# Reviewing a nanobody against an SCP2 domain-containing protein

The surface covered by this binder is mostly greasy and finely built. A strand with an accessible backbone runs through it, small alanines and glycines line its edges, a phenylalanine on a neighbouring helix adds an aromatic patch, and a lysine supplies positive charge. It belongs to an SCP2 domain-containing protein from Gammaproteobacteria, and SCP2 domains are best known for binding lipids. The binder is a nanobody, a single antibody domain. Structures and binding changes alike were predicted by computation, not measured.

Target sequence: MKMTLLLIALGLKLQANALLDQSFRKKIRHINRIVVIKTADGKHSYSYLFRNNMIFCHPGSNKHATVELIWADPEKALQVMLSNEQLDTFSAMGKGELVIKGNFQDALWFTDIAT

Starting nanobody sequence: DVQLVESGGGLVQAGGSLRVSCAASGRTSSIDTVGWFRQAPGKEREFVAAINFRLDITYYADSVKGRFTISRDSAKNTVYLQMNSLKPEDTAVYYCAATTDFLVGPPRPETLYDYWGQGTQVTVSS

Modelled complex:
């Protein structure tokens, strides 16, 4: 429940930034990417679609995603994502708490714009 | 597009050794990582070992480290799991799994793997 709410809230934050923050709009300009965040237990997943300088979101995975961010544990994902610190995300990768599947450059870009 | 077939399972006494094999066919040149998982009766499937083909890095679950060795023979498109010092708690169906996607991080979650074999039974008697 908390993880699902966090993934939805992230989508809303990104959408609000796309509308209200010109610096953020520059970071997503001409970006056409689909990012999935999910947990290894299969209980939580959410897709973030970047296209036409807009952001669309839906629950679940997306087979057209070029990158997936896979958290080993929902509780750890909550802790790291709520910290809103990019360094904590990189530390989670190094510890194996977060595994990247697919295009790693897209993952680095996403973590930059989401914090 | 990738097919996996396990073999080599069987019955073995505690303290014994067994080697299981995972033969890959299809688009084998695209394989990034092969992993072994196991499922004992009444338990969830758990990670055992993996090998990343790009980096030649191996990973092991703590419960098997020092006893099991994963290796590959790229000429035969086969990955092996050598299981030594077997214990009754190693009794399980062993599954081979693969992904063709680029992975960054320890490849322990089963959701990372898109292709699965049907499994081979390993039984360790006391």
């Amino acid at each position: 429940m908390k993880m699902t709410l966090l993934l939805i809230a992230l989508g809303l934050k990104l959408q609000a930034n796309a509308l209200l923050d010109q610096s953020f709009r520059k970071k997503i300009r001409h970006i056409n990417r689909i990012v999935v965040i999910k947990t290894a237990d299969g209980k939580h997943s959410y897709s973030y679609l970047f296209r036409n300088n807009m952001i669309f979101c839906h629950p679940g995975s997306n087979k057209h995603a070029t990158v997936e961010l896979i958290w080993a544990d929902p509780e750890k994902a909550l802790q790291v994502m709520l910290s809103n610190e990019q360094l904590d995300t990189f530390s989670a990768m190094g510890k194996g708490e977060l595994v990247i599947k697919g295009n790693f450059q897209d993952a680095l870009w996403f973590t930059d714009i989401a914090t | 597009d990738v097919q996996l077939v396990e073999s080599g399972g069987g019955l073995v006494q505690a303290g014994g050794s067994l080697r299981v094999s995972c033969a890959a066919s299809g688009r084998t040149s695209s394989i990034d990582t092969v992993g072994w998982f196991r499922q004992a009766p009444g338990k969830e499937r758990e990670f055992v070992a993996a090998i990343n083909f790009r980096l030649d890095i191996t990973y092991y679950a703590d419960s098997v480290k020092g006893r099991f060795t994963i290796s590959r023979d790229s000429a035969k498109n086969t990955v092996y799991l050598q299981m030594n010092s077997l214990k009754p708690e190693d009794t399980a169906v062993y599954y081979c799994a693969a992904t063709t996607d680029f992975l960054v991080g320890p490849p322990r979650p089963e959701t990372l793997y898109d292709y699965w074999g049907q499994g081979t039974q390993v039984t360790v008697s006391s």

Numbering is sequential along each chain, so both proteins have a residue 101. The nanobody's contacts came from its third variable loop, CDR3. Its Asp101 and Asp114 formed salt bridges with the target's Lys101. Phe102 and Val104 made backbone hydrogen bonds to the target's Gly102 and Ile100, while Leu103 and Leu112 lay against the strand. Each mutant below was compared with the baseline, the best design up to that point.

## 1. Val104 to Trp and Pro109 to Leu

In the nanobody, Val104 paired its backbone with the target's Ile100 and touched Ile100 and Phe104. Pro109, further along the loop, rested on the target's Ala40. Both were changed together.

Predicted binding was far stronger, and the double mutant became the baseline. Trp104 kept the old contacts and added a side-chain hydrogen bond to the backbone of the target's Gly102, while Leu109 reached Ala72 as well as Ala40. The larger side chains probably covered more greasy surface, but this mutant could not divide the credit.

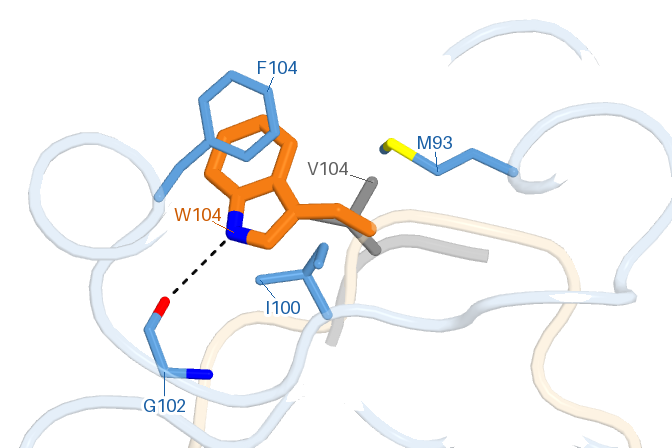
Val104 to Trp in close-up, with the old side chain gray, the new one orange, and the target's Met93, Ile100, Gly102 and Phe104 blue. Here and below, any dashes link polar atoms that lie close in one sampled model; the text follows the consensus of the predictions, so the two can differ.

## 2. Leu112 to Met and Asp114 to Glu

Leu112, near the end of CDR3, lay against the target's Ile70 and Val99, and its backbone hydrogen-bonded to Lys101. Asp114 held a salt bridge with that same lysine. This mutant kept the character of both residues, one greasy and one acidic.

Predicted binding was weaker, so the baseline stood. Met112 and Glu114 retained the contacts of the residues they replaced, but Leu109 lost its contact with the target's Ala72 and Thr111 lost Ala40. Those losses may have contributed; neither change can be blamed alone.

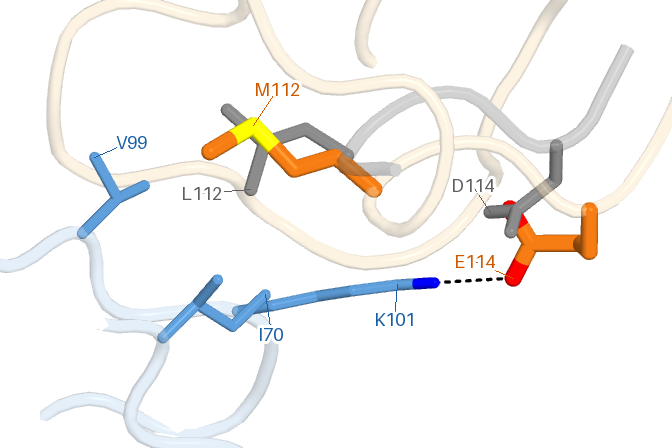
Leu112 to Met and Asp114 to Glu in close-up, with the target's Ile70, Val99 and Lys101.

## 3. Leu112 to Phe

Here Leu112 was changed alone, swapping a branched aliphatic side chain for an aromatic ring. The starting contacts were the same: Ile70 and Val99 beneath the side chain, and Lys101 bonded to the backbone.

Predicted binding was reduced, and Leu112 stayed. Phe112 showed the same listed contacts as leucine, so they do not explain the drop. A bulkier ring may simply have fitted less comfortably.

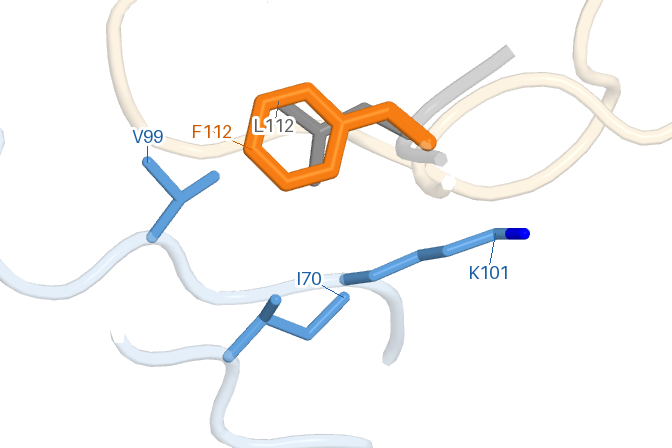
Leu112 to Phe in close-up, with the target's Ile70, Val99 and Lys101.

## 4. Leu112 to Gln

The next mutant put a polar amide at position 112, where leucine had been resting on the target's Ile70 and Val99.

Predicted binding was much weaker, and the baseline was kept. Gln112 still touched Val99 and preserved the backbone hydrogen bond to Lys101, but it lost Ile70. A polar side chain is probably a poor match for these two greasy neighbours.

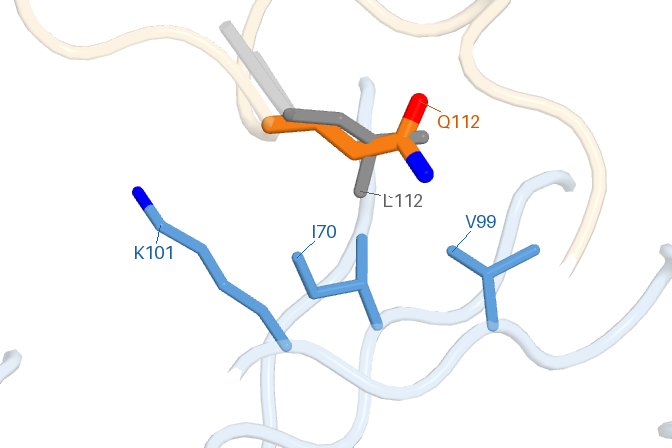
Leu112 to Gln in close-up, with the target's Ile70, Val99 and Lys101.

## 5. Gly105 to Ser

Gly105 follows Trp104 in the nanobody's loop. Having no side chain, it made only slight contact with the target's Met93 and Val99. Serine added a small polar group.

Predicted binding fell sharply, and glycine was retained. The model could not place this mutant reliably, so its contacts cannot be read. One plausible reason is that the loop had little room for a side chain here.

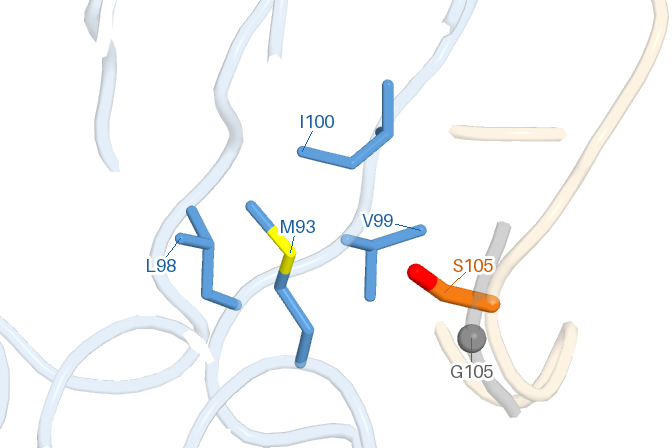
Gly105 to Ser in close-up, with the target's Met93, Leu98, Val99 and Ile100.

## 6. Trp104 to Asn

Trp104 paired its backbone with the target's Ile100, covered Ile100 and Phe104, and used its side chain to hydrogen-bond to the backbone of Gly102. Asparagine is smaller and polar.

Predicted binding was weaker, so tryptophan remained in the baseline. Asn104 kept the backbone pairing and touched Phe104, but lost the side chain's contact with Ile100 and its hydrogen bond to Gly102. The loss of greasy, aromatic surface likely mattered.

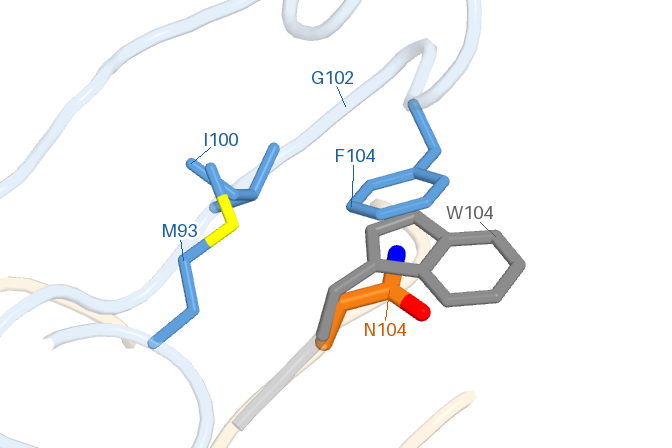
Trp104 to Asn in close-up, with the target's Met93, Ile100, Gly102 and Phe104.

## 7. Leu112 to Trp

This mutant placed the largest natural side chain at position 112, in place of the leucine that sat against the target's Ile70 and Val99.

Predicted binding was much reduced, and the baseline did not move. The predicted complex was too uncertain to give dependable contacts. Size is the likeliest problem, since the site appeared to suit something more compact.

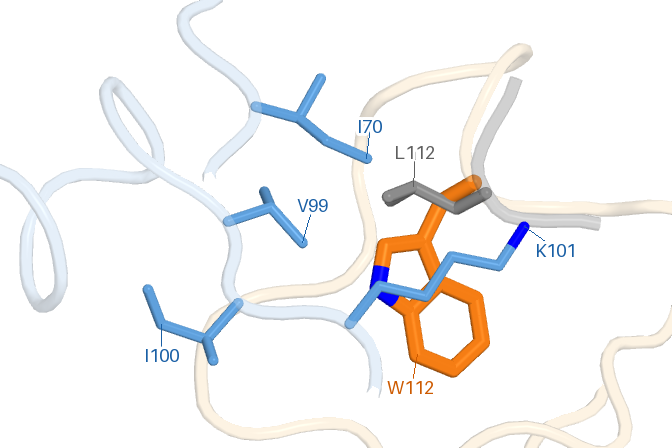
Leu112 to Trp in close-up, with the target's Ile70, Val99, Ile100 and Lys101.

## 8. Gly105 to Phe

Gly105, which only grazed the target's Met93 and Val99, was changed to a large aromatic residue.

Predicted binding was far weaker, and glycine stayed once more. No trustworthy placement emerged for the mutant, leaving no new contacts to interpret. As with serine, lack of space for a side chain is a reasonable inference.

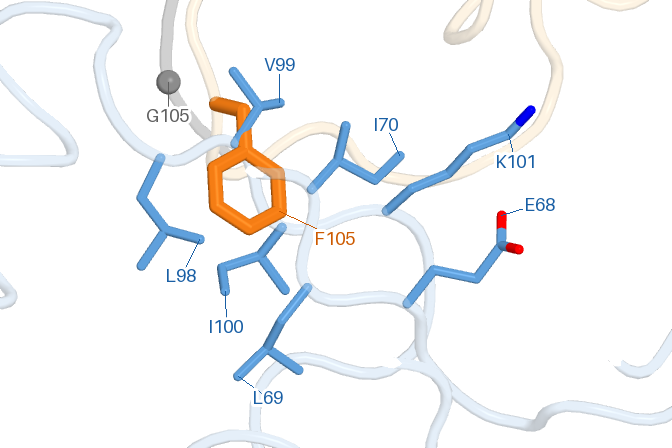
Gly105 to Phe, laid onto the earlier design's pose, with the target's Glu68, Leu69, Ile70, Leu98, Val99, Ile100 and Lys101.

## 9. Asp114 to Asn

Asp114 formed one of the nanobody's two salt bridges to the target's Lys101; Asp101 formed the other. Asparagine is similar in size but carries no charge.

Predicted binding was improved, and Asn114 joined the baseline. Yet Asn114 had no lasting contact with the target, Thr111 no longer touched Ala40, and the backbone hydrogen bond from Leu112 to Lys101 disappeared. The contacts do not explain the gain; at most, they suggest that the second acid was dispensable while Asp101 remained.

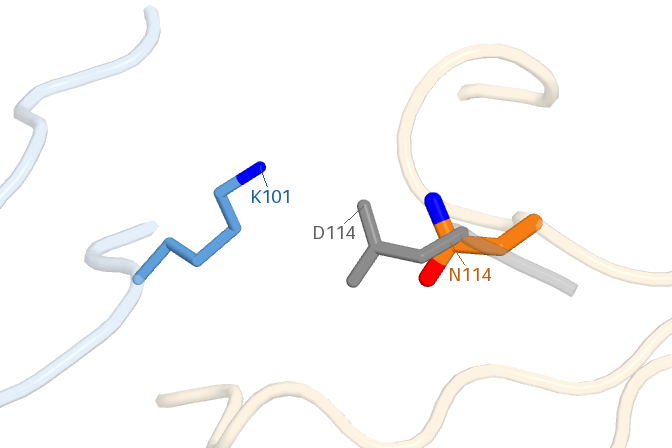
Asp114 to Asn in close-up, with the target's Lys101.

## 10. Leu103 to Tyr

Leu103 lay against the target's Val99 and the side of Lys101. Tyrosine brought a larger aromatic ring with a polar hydroxyl.

Predicted binding was much weaker, and leucine was kept. Tyr103 touched Ile70 and Lys101 instead, and the neighbouring Phe102 lost its backbone hydrogen bond with the target's Gly102. The bulkier residue may have disturbed how this stretch of loop sat on the strand.

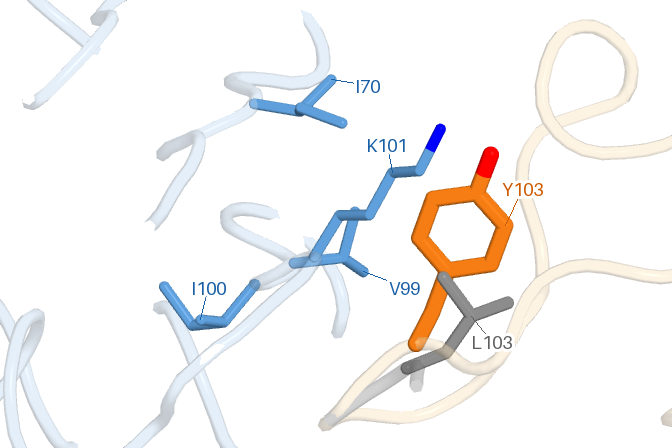
Leu103 to Tyr in close-up, with the target's Ile70, Val99, Ile100 and Lys101.

## 11. Leu103 to Phe and Arg108 to Gly

Leu103 again started on the target's Val99 and Lys101. Arg108, later in the loop, made light contact with Lys95 and Gly96. The mutant combined an aromatic ring at 103 with the removal of the side chain at 108.

Predicted binding dropped by a wide margin, and neither change was carried forward. Phe103 kept only Lys101, Gly108 had no steady contact, and Trp104 lost its hydrogen bond to Gly102. Thr111 gained contacts with the target's Lys38, without evident benefit. A larger residue at 103 may again have fitted badly, but the two changes cannot be separated.

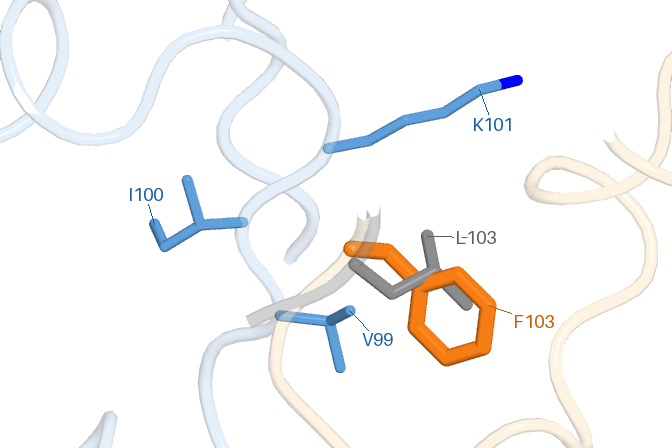
Leu103 to Phe in close-up, with the target's Val99, Ile100 and Lys101.

## 12. Gly105 to Ser, on the newer baseline

Serine was placed at position 105 again, this time with Asn114 present. Gly105 now made only a faint contact with the target's Met93.

Predicted binding was again far weaker, so glycine held its place. The mutant's pose was once more unreliable. The repeat is consistent with a loop that has little tolerance for a side chain at this point.

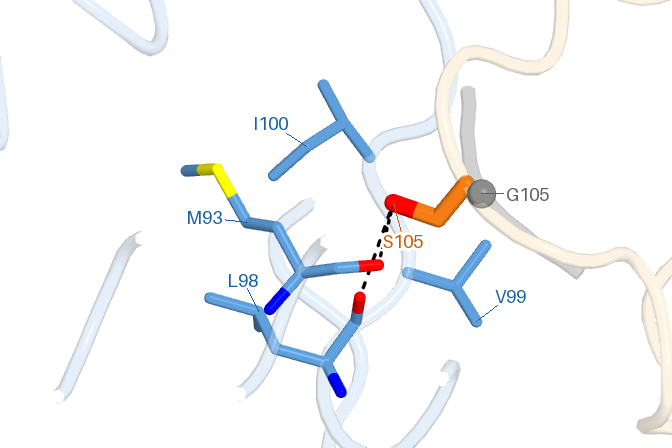
Gly105 to Ser on the newer baseline, with the target's Met93, Leu98, Val99 and Ile100.

## 13. Phe102 to Ile

Phe102 met the target through its backbone, which hydrogen-bonded with the backbone of Gly102. Isoleucine replaced the aromatic ring with a smaller, branched greasy side chain.

Predicted binding was stronger, and Ile102 entered the baseline. The backbone pairing with Gly102 was unchanged, and no other contact shifted, so the contacts leave the improvement unexplained.

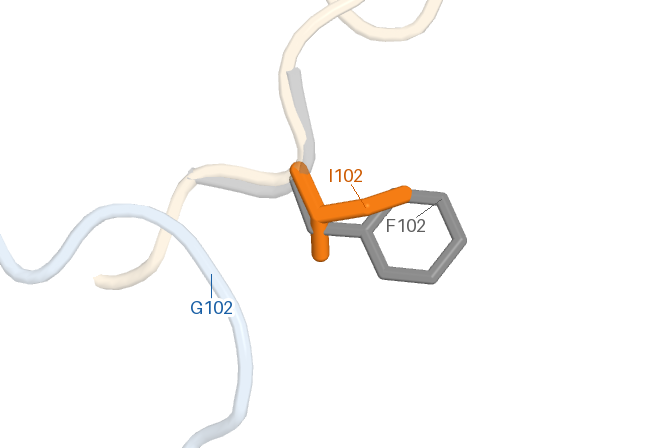
Phe102 to Ile in close-up, with the target's Gly102.

## 14. Pro106 to Ile

Pro106 rested on the target's Gly96. Isoleucine offered a more flexible, still greasy side chain.

Predicted binding was unchanged, and the baseline kept proline. Ile106 touched Lys95 as well as Gly96, while the side chain of Arg108 moved its hydrogen bond from the backbone of Lys95 to that of Gly96. The extra contact brought no visible advantage.

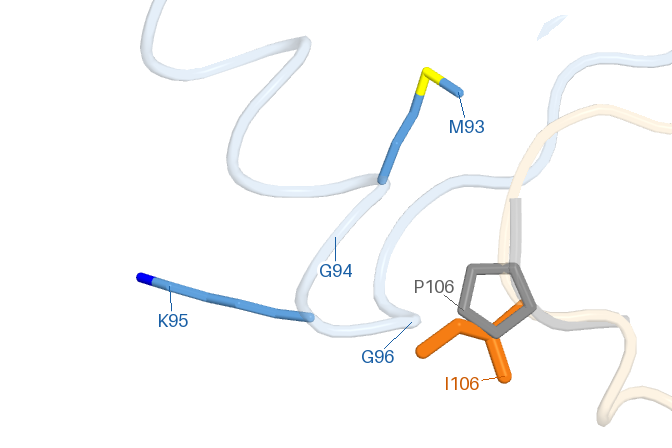
Pro106 to Ile in close-up, with the target's Met93, Gly94, Lys95 and Gly96.

## 15. Pro106 to Met

The same proline, still seated on the target's Gly96, was changed to the longer methionine.

Predicted binding held level, so proline stayed. Met106 gained a backbone hydrogen bond with the target's Met93 and touched both Lys95 and Gly96; Arg108 also came to rest on Gly96. Why these additions did not help is not clear from the contacts.

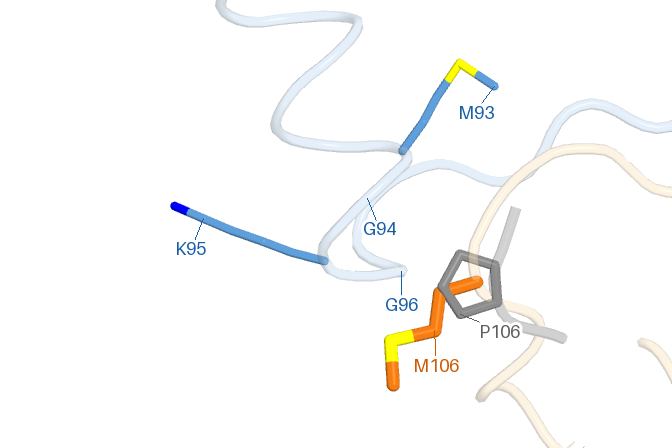
Pro106 to Met in close-up, with the target's Met93, Gly94, Lys95 and Gly96.

## 16. Trp104 to Val

This mutant returned position 104 to its original valine while leaving the other accepted changes in place. Trp104 had been covering the target's Ile100 and Phe104 and hydrogen-bonding to the backbone of Gly102.

Predicted binding was far weaker, and tryptophan was kept. Val104 preserved the backbone pairing with Ile100 and touched Phe104, but lost the side-chain contact with Ile100 and the bond to Gly102. This isolated tryptophan's value in the current baseline, probably a product of its broad aromatic surface.

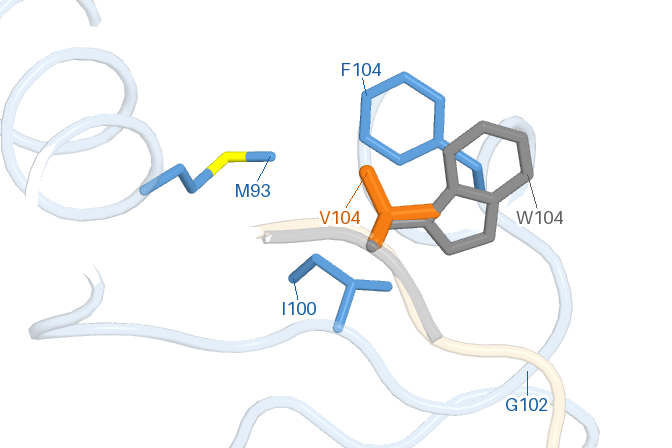
Trp104 to Val in close-up, with the target's Met93, Ile100, Gly102 and Phe104.

## The design that emerged

The best design carried Phe102 to Ile, Val104 to Trp, Pro109 to Leu and Asp114 to Asn. Its predicted binding was far stronger than the starting nanobody's.

Final nanobody sequence: DVQLVESGGGLVQAGGSLRVSCAASGRTSSIDTVGWFRQAPGKEREFVAAINFRLDITYYADSVKGRFTISRDSAKNTVYLQMNSLKPEDTAVYYCAATTDILWGPPRLETLYNYWGQGTQVTVSS

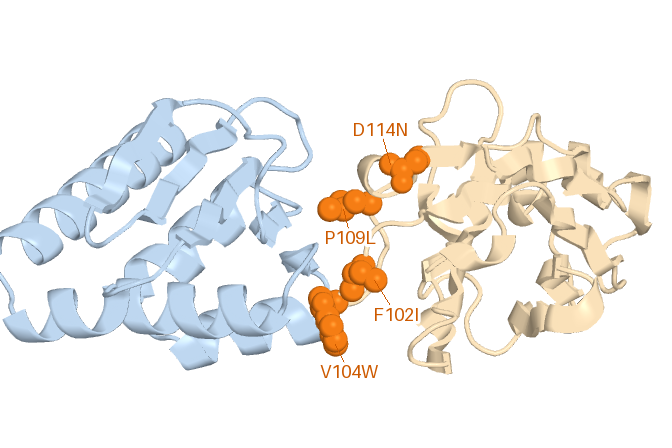
The whole final complex, with the target pale blue, the nanobody pale orange, and the side chains that differ from the start shown as orange spheres.

## What this target wants from a binder

The predictions favored a CDR3 that paired its backbone with the target's strand and covered the greasy surface around it. Position 104 had the clearest demand: a large aromatic tryptophan over Ile100 and Phe104, since both valine and asparagine weakened predicted binding. Position 105 favored glycine, with serine and phenylalanine both strongly unfavorable.

Leucine was the best residue tried at 103 and 112. Tyrosine at 103 was poor, and phenylalanine there failed only in company with the loss of Arg108. At 112, phenylalanine, tryptophan and polar glutamine all did worse; methionine was tried only alongside Glu114. These tests of 112 preceded the changes at 102 and 114.

Isoleucine was preferred to phenylalanine at 102, and asparagine to aspartate at 114, though the contacts explained neither. Asp101 kept its salt bridge with the target's Lys101 but was never varied, so its importance remains untested. Position 106 accepted proline, isoleucine or methionine equally well. Leu109 touched Ala40 and Ala72, but it arrived with Trp104 and its own contribution is unknown.

For the next design, the predictions favor keeping Trp104 and Gly105, keeping compact greasy residues at 103 and 112, and avoiding bulk or polarity there. More contacts, or more charge, did not reliably mean stronger predicted binding.